# Stepwise changes to a minibinder against an archaeal CopG domain protein

The target was a ribbon-helix-helix protein CopG domain-containing protein from Archaea.

Target sequence: MYVHYMYKMEDRTTIQISEKLRRELRVLASKRDCSYQQLIEEMVSVFKELEPGRSIVTIPKRLADKLRVMLKDTEFQSISEWLTFVVRLLLYEEFSGDIKTKDLKRVKQKLMALGYLK

Starting binder sequence: GDDEDKEELAEELEELLEELVQTADDLEDAVDRFLELRDDPDADEEEKKDAFVQVYLLAAQYLIVYAQIDNVIAELAQ

In silico complex, binder last:
Amino acid sequence: MYVHYMYKMEDRTTIQISEKLRRELRVLASKRDCSYQQLIEEMVSVFKELEPGRSIVTIPKRLADKLRVMLKDTEFQSISEWLTFVVRLLLYEEFSGDIKTKDLKRVKQKLMALGYLK
Amino acid sequence: GDDEDKEELAEELEELLEELVQTADDLEDAVDRFLELRDDPDADEEEKKDAFVQVYLLAAQYLIVYAQIDNVIAELAQ
């Protein structure tokens, strides 16, 4: 017990990183107006939520906010869930990355058949 | 050679990043258009459906460009 209380101080250590990486971390911390400790905690928190076989996709915040408004009246619980469905839809349609008139019709019919469009 | 391949990948990356920004802007506009039609009691129902579908298509395009960027970054790291 005595040793536990004496060493219950903040558990901190040092790590050695390249000067290039240190400069990059400094820039990031400055942009977010946070400490290195806070930045690293946020980064670790994000990676703790990643399951094996998942990846990160980023979208602009203003777009994300508008997507949430759109999805509020749907059965999708999050943007992540919705984008996962979009990926599955894309795989079934062999989408080429360019939007064409035929793609609009096919996707419309698929969404109607699946009940996502009334 | 190898230096030329890396330079070509870097150029492709720049083009894809520009495309990603453009697709994000187009997707934002498509969401705005859909929300406008949703809130308009006089809007044509087929137009609403087409706007909704357009959001899905642009989201798919965004994800494709995003995956292409990931692939180019992975190749550059080799």

All structures and binding effects here were computed rather than measured, so read each as a prediction.

## Step 1: F34Y, V53L, L63Q, I64S

Variant F34Y/V53L/L63Q/I64S was predicted to be a severely compromised binder relative to the starting baseline. Binder Phe34 had touched target Met70, while binder Val53, Leu63 and Ile64 had covered hydrophobic target residues including Val107, Val57 and Phe95. The variant could not be placed reliably. Polar side chains at 63 and 64 probably suited that greasy surface poorly.

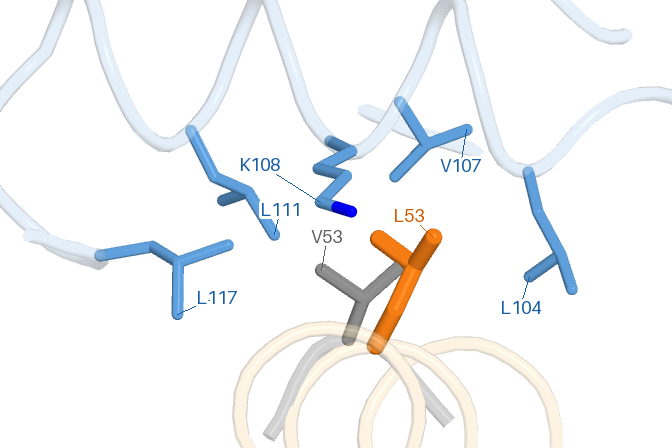
V53L beside target Leu104, Val107 and Lys108, with the old side chain gray, the new one orange and target residues blue. Dashes in these pictures mark polar contacts in a single prediction; the text counts only contacts that most of the models share.

## Step 2: E45K, F52Y

With E45K and F52Y, the modelled binder gripped the target better and became the baseline. On its second helix, Tyr52 kept phenylalanine's contact with target Leu117 and also reached Met70. Binder position 45 had no consistent partner before or after, making the tyrosine the likelier contributor, though neither swap was tested alone.

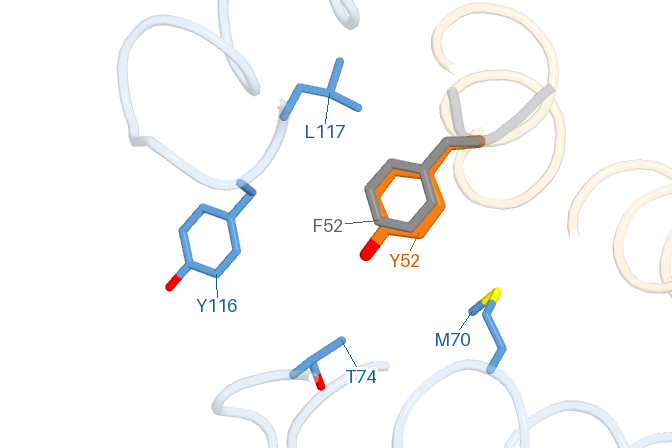
F52Y with target Met70, Tyr116 and Leu117.

## Step 3: K48R, Y56V

Introducing K48R and Y56V raised predicted affinity, and both were carried forward. Binder Arg48 gained a hydrogen bond to the backbone of target Lys118. Shrinking binder residue 56 preserved contact with target Val86 but gave up Trp82, Phe85 and Leu111. Binder Tyr52 took over the Trp82 hydrogen bond and Leu111 contact, suggesting that one tyrosine sufficed here.

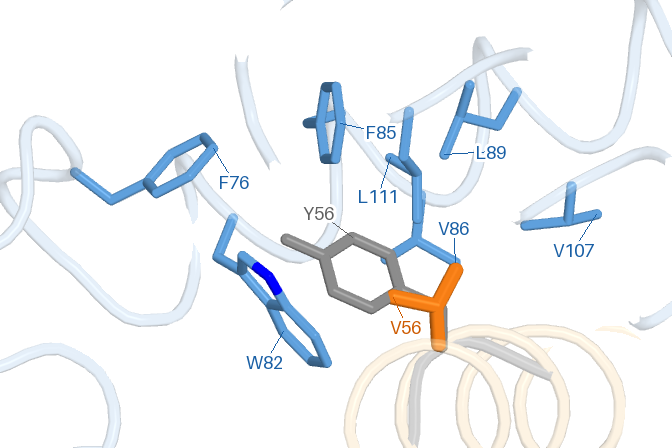
Y56V among target Trp82, Phe85, Val86 and Leu111.

## Step 4: L35I, Q54V, Q61I, L63R

Variant L35I/Q54V/Q61I/L63R behaved as a much weaker binder in the predictions. No dependable bound arrangement emerged. Binder Gln54 and Gln61 had only grazed the target, whereas Leu35 had rested on target Val69 and Met70, and binder Leu63 on target Val57. Burying arginine's charge there was one plausible cost.

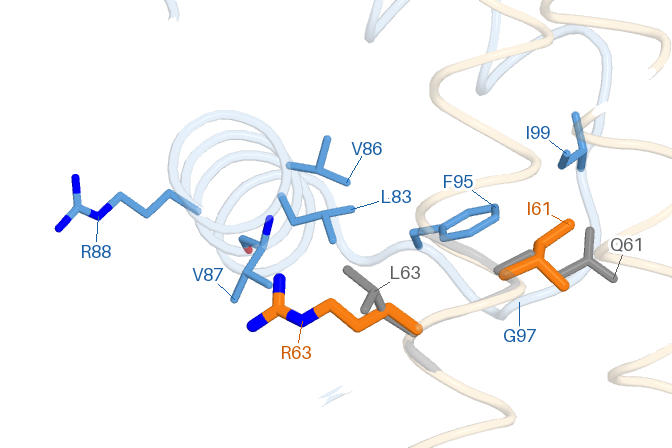
Q61I and L63R laid onto the earlier pose, near target Leu83, Val87 and Phe95.

## Step 5: E46P, Y62T

With E46P and Y62T, the predicted grip was far worse. Binder Pro46 lost glutamate's salt bridge to target Lys108. Binder Thr62, presumably too short, lost both tyrosine's packing against target Ile59 and its hydrogen bond to the Thr58 backbone. Either swap could have been responsible.

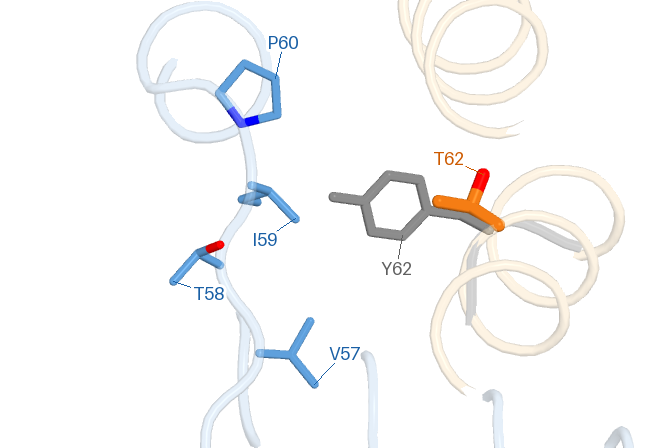
Y62T beside target Val57, Thr58, Ile59 and Pro60.

## Step 6: E28S, V31I, L35T, K49L

Introducing E28S, V31I, L35T and K49L sharply lowered computed affinity. Binder residue 28 traded a salt bridge with target Arg62 for a hydrogen bond to Lys66, and the small, polar binder Thr35 let go of target Val69 and Met70. Binder Ile31 and Leu49 reached target Leu67 and Lys108 respectively, apparently without making up the difference.

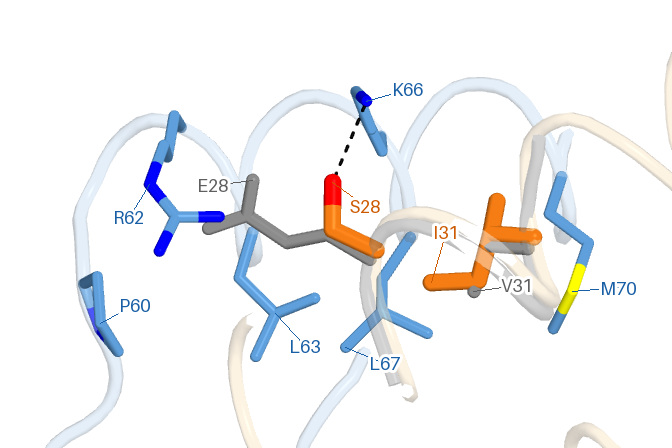
V31I and E28S facing target Arg62, Lys66 and Leu67.

## Step 7: L27W, K49Q, A60G, Y66H

Variant L27W/K49Q/A60G/Y66H was predicted to be an improved binder and became the baseline. On the binder's first helix, Leu27 had touched only target Leu63, but tryptophan's broad ring also reached Ile59, Leu67, Trp82 and Leu83. Filling that hydrophobic pocket plausibly helped, although four swaps came together.

Binder Gln49 hydrogen-bonded to the backbone of target Lys118, while binder Gly60 largely released target Leu90 and Phe95. Binder His66 made fewer contacts than tyrosine but retained target Val57 and the Thr58 backbone bond.

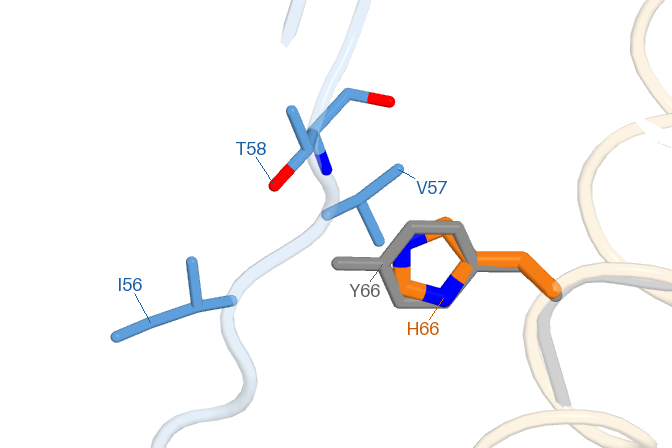
Y66H near target Val57 and Thr58, with the old binder laid onto the new pose.

## Step 8: L35R, R48Y

With L35R and R48Y, the modelled binder held the target far less well. Binder residue 35 exchanged hydrophobic packing for a salt bridge to target Asp73, and binder Tyr48 lost the bond to target Lys118. The binder shifted, pulling its Trp27 away from target Ile59, Leu63 and Leu67. The new charge pairing seemed a poor substitute for that packing.

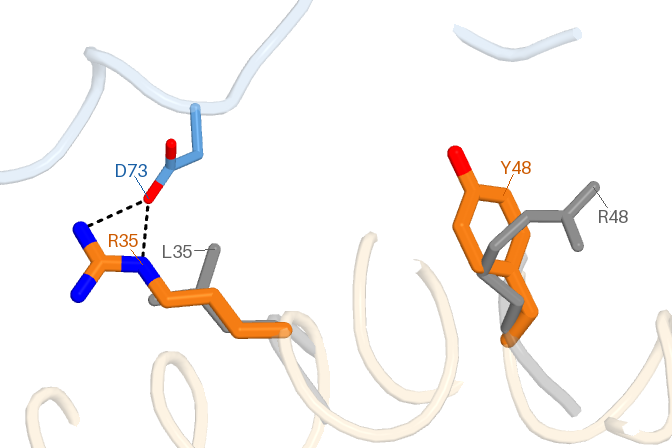
L35R and R48Y with target Asp73, the old binder laid onto the new pose.

## Step 9: V55F, Y62W

Introducing V55F and Y62W greatly reduced predicted affinity. Both larger side chains added contacts, binder Phe55 with target Leu67 and binder Trp62 with target Val57 through Ile59. However, binder positions 62 and 66 both lost their hydrogen bonds to the target Thr58 backbone. The extra bulk may have disturbed the fit.

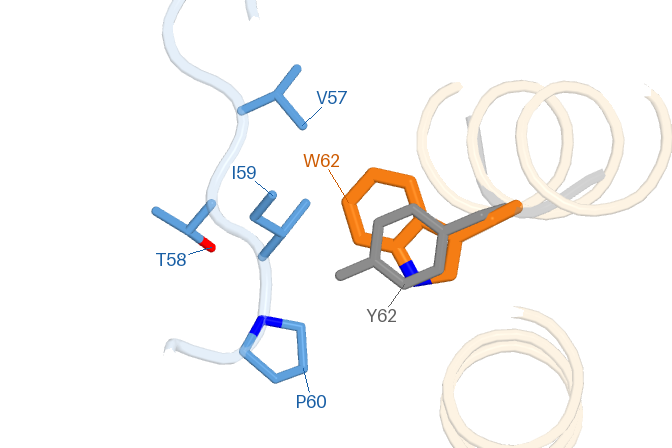
Y62W against target Val57, Thr58 and Ile59.

## Step 10: F34L, D70S

Variant F34L/D70S was predicted to bind about as well as the baseline, which stayed in place. Binder Leu34 met target Met70 as phenylalanine had, suggesting that this contact needed no aromatic ring. Binder position 70 had no lasting target contact in either form.

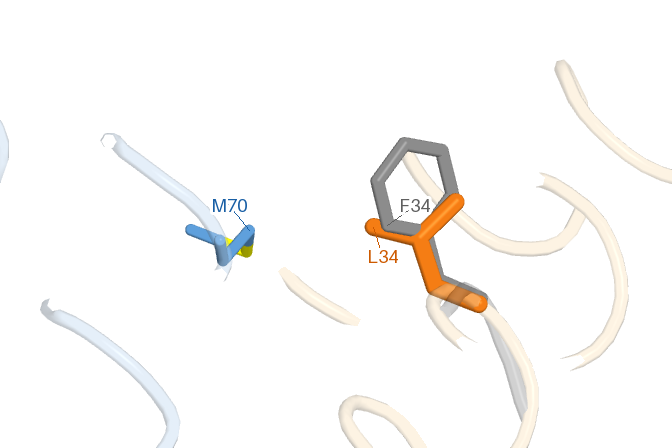
F34L next to target Met70.

## Step 11: F34M, L63I

With F34M and L63I, the computed grip was about the same, and neither swap was kept. Binder Met34 still touched target Met70, and binder Ile63 added target Val87 to Val57, while binder Arg48 lost its backbone bond. Both swapped positions appeared to tolerate similar hydrophobic side chains.

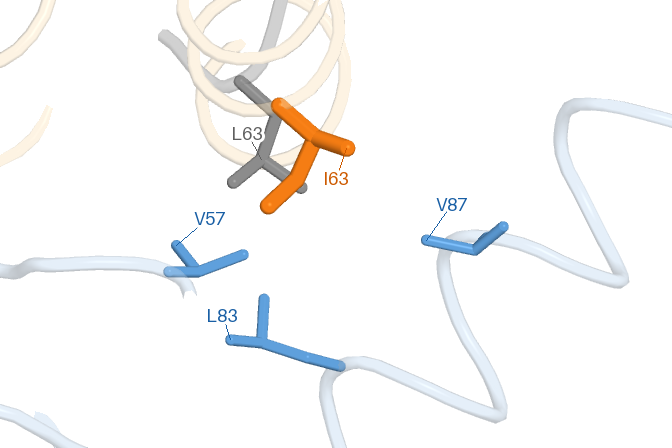
L63I among target Val57, Leu83 and Val87.

## Step 12: D32E, L35F, E46I, L63P

Introducing D32E, L35F, E46I and L63P cut expected affinity steeply. Binder Asp32 had paired with target Lys66, and binder Leu35 and Leu63 had supplied hydrophobic packing, but the new complex was too uncertain to interpret. Proline lacks a backbone amide hydrogen and may have disrupted the binder's second helix.

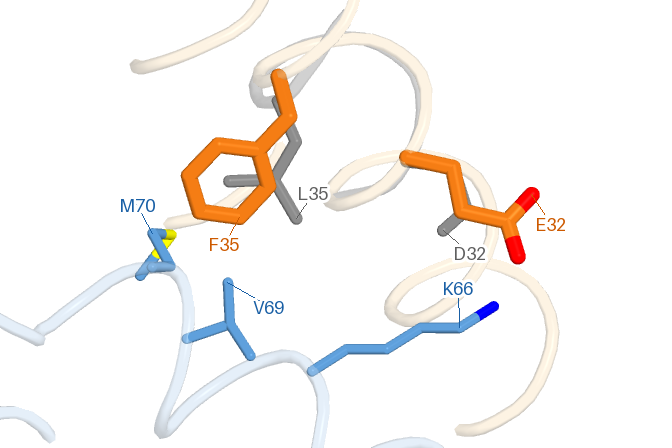
L35F and D32E laid onto the earlier pose, beside target Lys66, Val69 and Met70.

## Step 13: Q49E, V55Y

Variant Q49E/V55Y was modelled as a badly compromised binder. Binder Glu49 gained a salt bridge to target Lys108 but lost the Lys118 backbone bond. Binder Tyr55 reached target Leu67, while binder Leu35 left target Val69 and binder Arg38 and Arg48 lost their bonds to the target backbone. The ring may have wedged neighboring contacts apart.

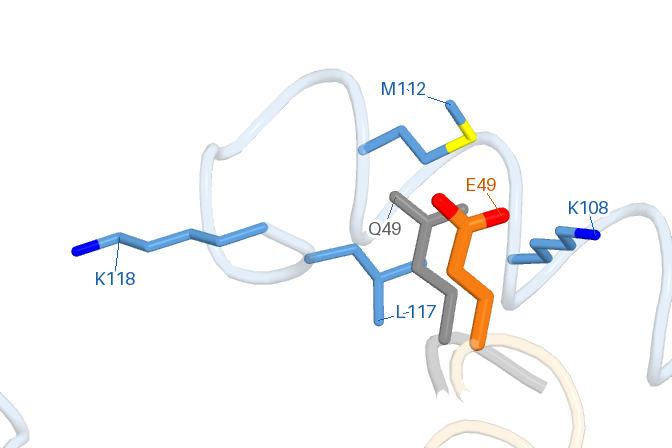
Q49E near target Lys108, Leu117 and Lys118.

## Step 14: Y52W, L58F, L63I, A77G

With Y52W, L58F, L63I and A77G, predicted grip changed little, and the baseline stood. Binder Trp52 kept target Met70 and Leu117 and hydrogen-bonded to the Tyr116 backbone instead of Trp82, perhaps an even trade. Binder Phe58 still covered target Ile99, and binder Ile63 again reached target Val87. Binder position 77 lost only a glancing contact.

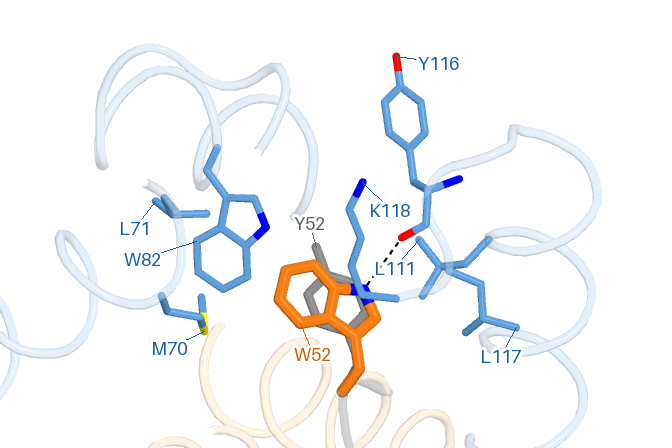
Y52W among target Met70, Trp82, Tyr116 and Leu117.

## Step 15: V55Y, L76D

Introducing V55Y and L76D strongly lowered modelled affinity. Binder Tyr55 again added target Leu67, as binder Trp27, Leu35 and Arg38 lost contacts with target Trp82, Val69 and Met70 respectively. Binder position 76 never steadily engaged the target, so crowding at 55 was the likelier explanation, though aspartate could also have destabilized the helix.

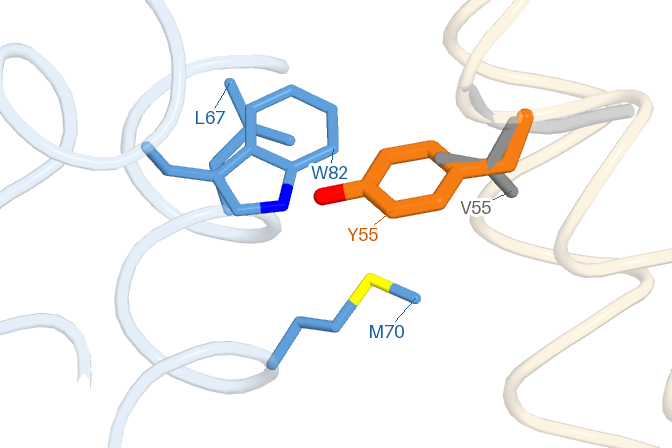
V55Y beside target Leu67, Met70 and Trp82.

## Step 16: K45N, I73W

Variant K45N/I73W behaved as a predicted equivalent of the baseline and was not adopted. Binder Lys45 had leaned on target Lys118, and asparagine bonded to that residue's backbone while binder Arg48 stopped doing so, possibly cancelling out. Despite its size, binder Trp73 found no consistent partner.

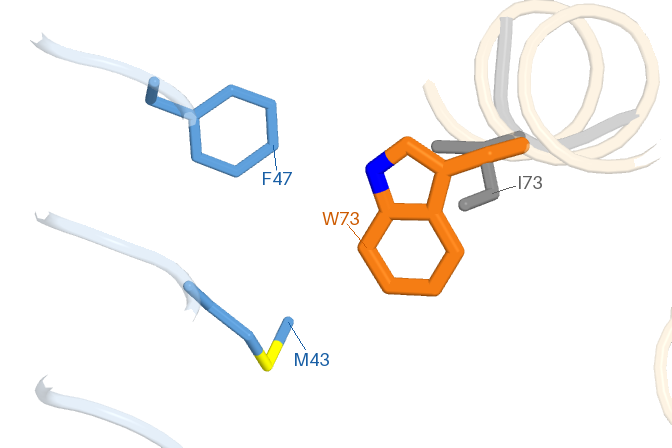
I73W with target Met43 and Phe47, the old binder laid onto the new pose.

## Step 17: A24W, W27M

With A24W and W27M, the binder was predicted to grip the target worse. Binder Met27 retained only target Leu63 from the pocket that tryptophan had filled. Binder Trp24 settled against target Pro60, which alanine had merely brushed, but a large ring there apparently could not replace one at 27.

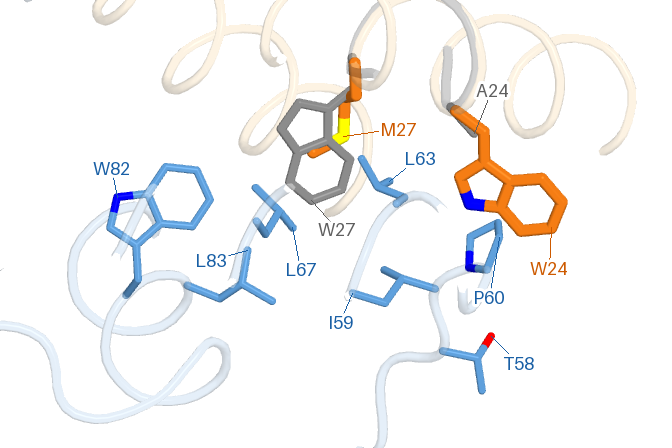
W27M and A24W near target Pro60, Leu63, Leu67 and Trp82.

## Step 18: Q54K, V56I

Introducing Q54K and V56I kept computed affinity about level, leaving the baseline unchanged. Binder residue 54 stayed at the interface's edge. Binder Ile56 extended beyond target Val86 to Leu89, Leu90 and Leu111, and the contacts did not explain why this brought no gain.

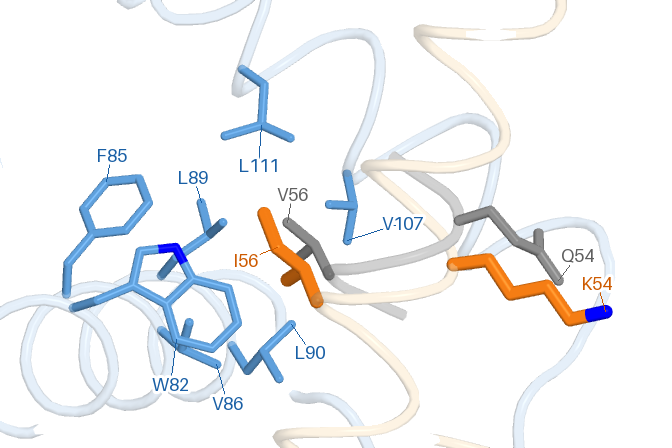
V56I and Q54K with target Val86, Leu89, Leu90 and Leu111.

## Step 19: E28L, R38H, L58H, I73D

Variant E28L/R38H/L58H/I73D roughly matched the baseline in predicted binding and did not replace it. Binder Leu28 lost the salt bridges to target Arg62 and Lys66 but still lay against target Leu63 and Lys66, suggesting that its charge was dispensable. Binder His38 lost the bond to target Met70, binder His58 kept target Ile99, and binder position 73 remained unengaged.

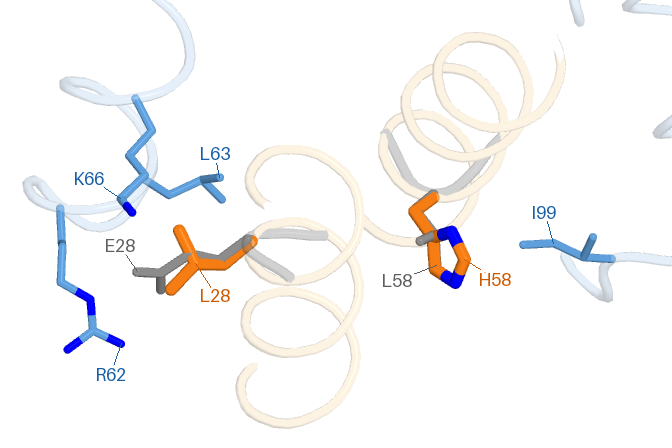
E28L and L58H with target Arg62, Lys66 and Ile99.

## The best design and what the target wants

The best design came from step 7 and was predicted to bind far better than the start. It carried L27W, E45K, K48R, K49Q, F52Y, Y56V, A60G and Y66H.

Final binder sequence: GDDEDKEELAEELEELLEELVQTADDWEDAVDRFLELRDDPDADKEERQDAYVQVVLLAGQYLIVHAQIDNVIAELAQ

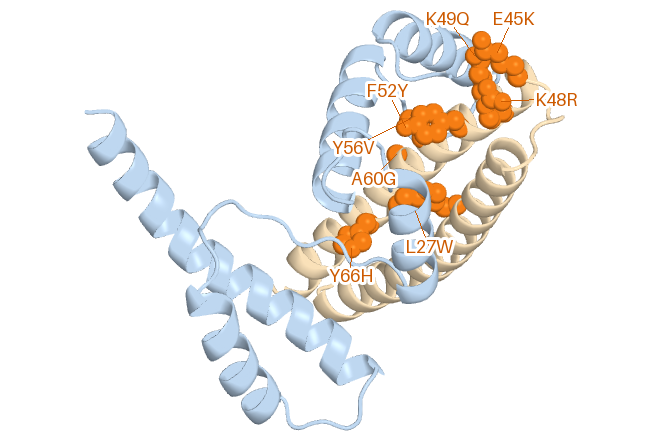
The final complex, with the target pale blue, the binder pale orange and side chains that differ from the start as orange spheres.

The predictions favored a hydrophobic face spread across two binder helices, with large rings in particular places. Tryptophan at 27 filled the pocket around target Leu63, Leu67 and Trp82. Position 52 suited a hydrogen-bonding aromatic, tyrosine or tryptophan, between target Met70 and Leu117. Aliphatic residues suited other binder sites: leucine at 35, valine at 55, valine or isoleucine at 56, and leucine or isoleucine at 63. Binder Val53 and Leu57 covered the patch around target Leu104.

Around this core, the favored design hydrogen-bonded to the target backbone, using binder Tyr62 and His66 for target Thr58, and binder Arg48 and Gln49 for target Lys118. Binder positions 28, 34 and 58 allowed some variety.

The predictions argued against aromatics at 55, polar residues or proline at 63, shrinking Trp27, and replacing Leu35 or Tyr62, although each of these lessons was inferred from combined swaps. Added contacts or salt bridges did not pay off when they came at the expense of the existing fit.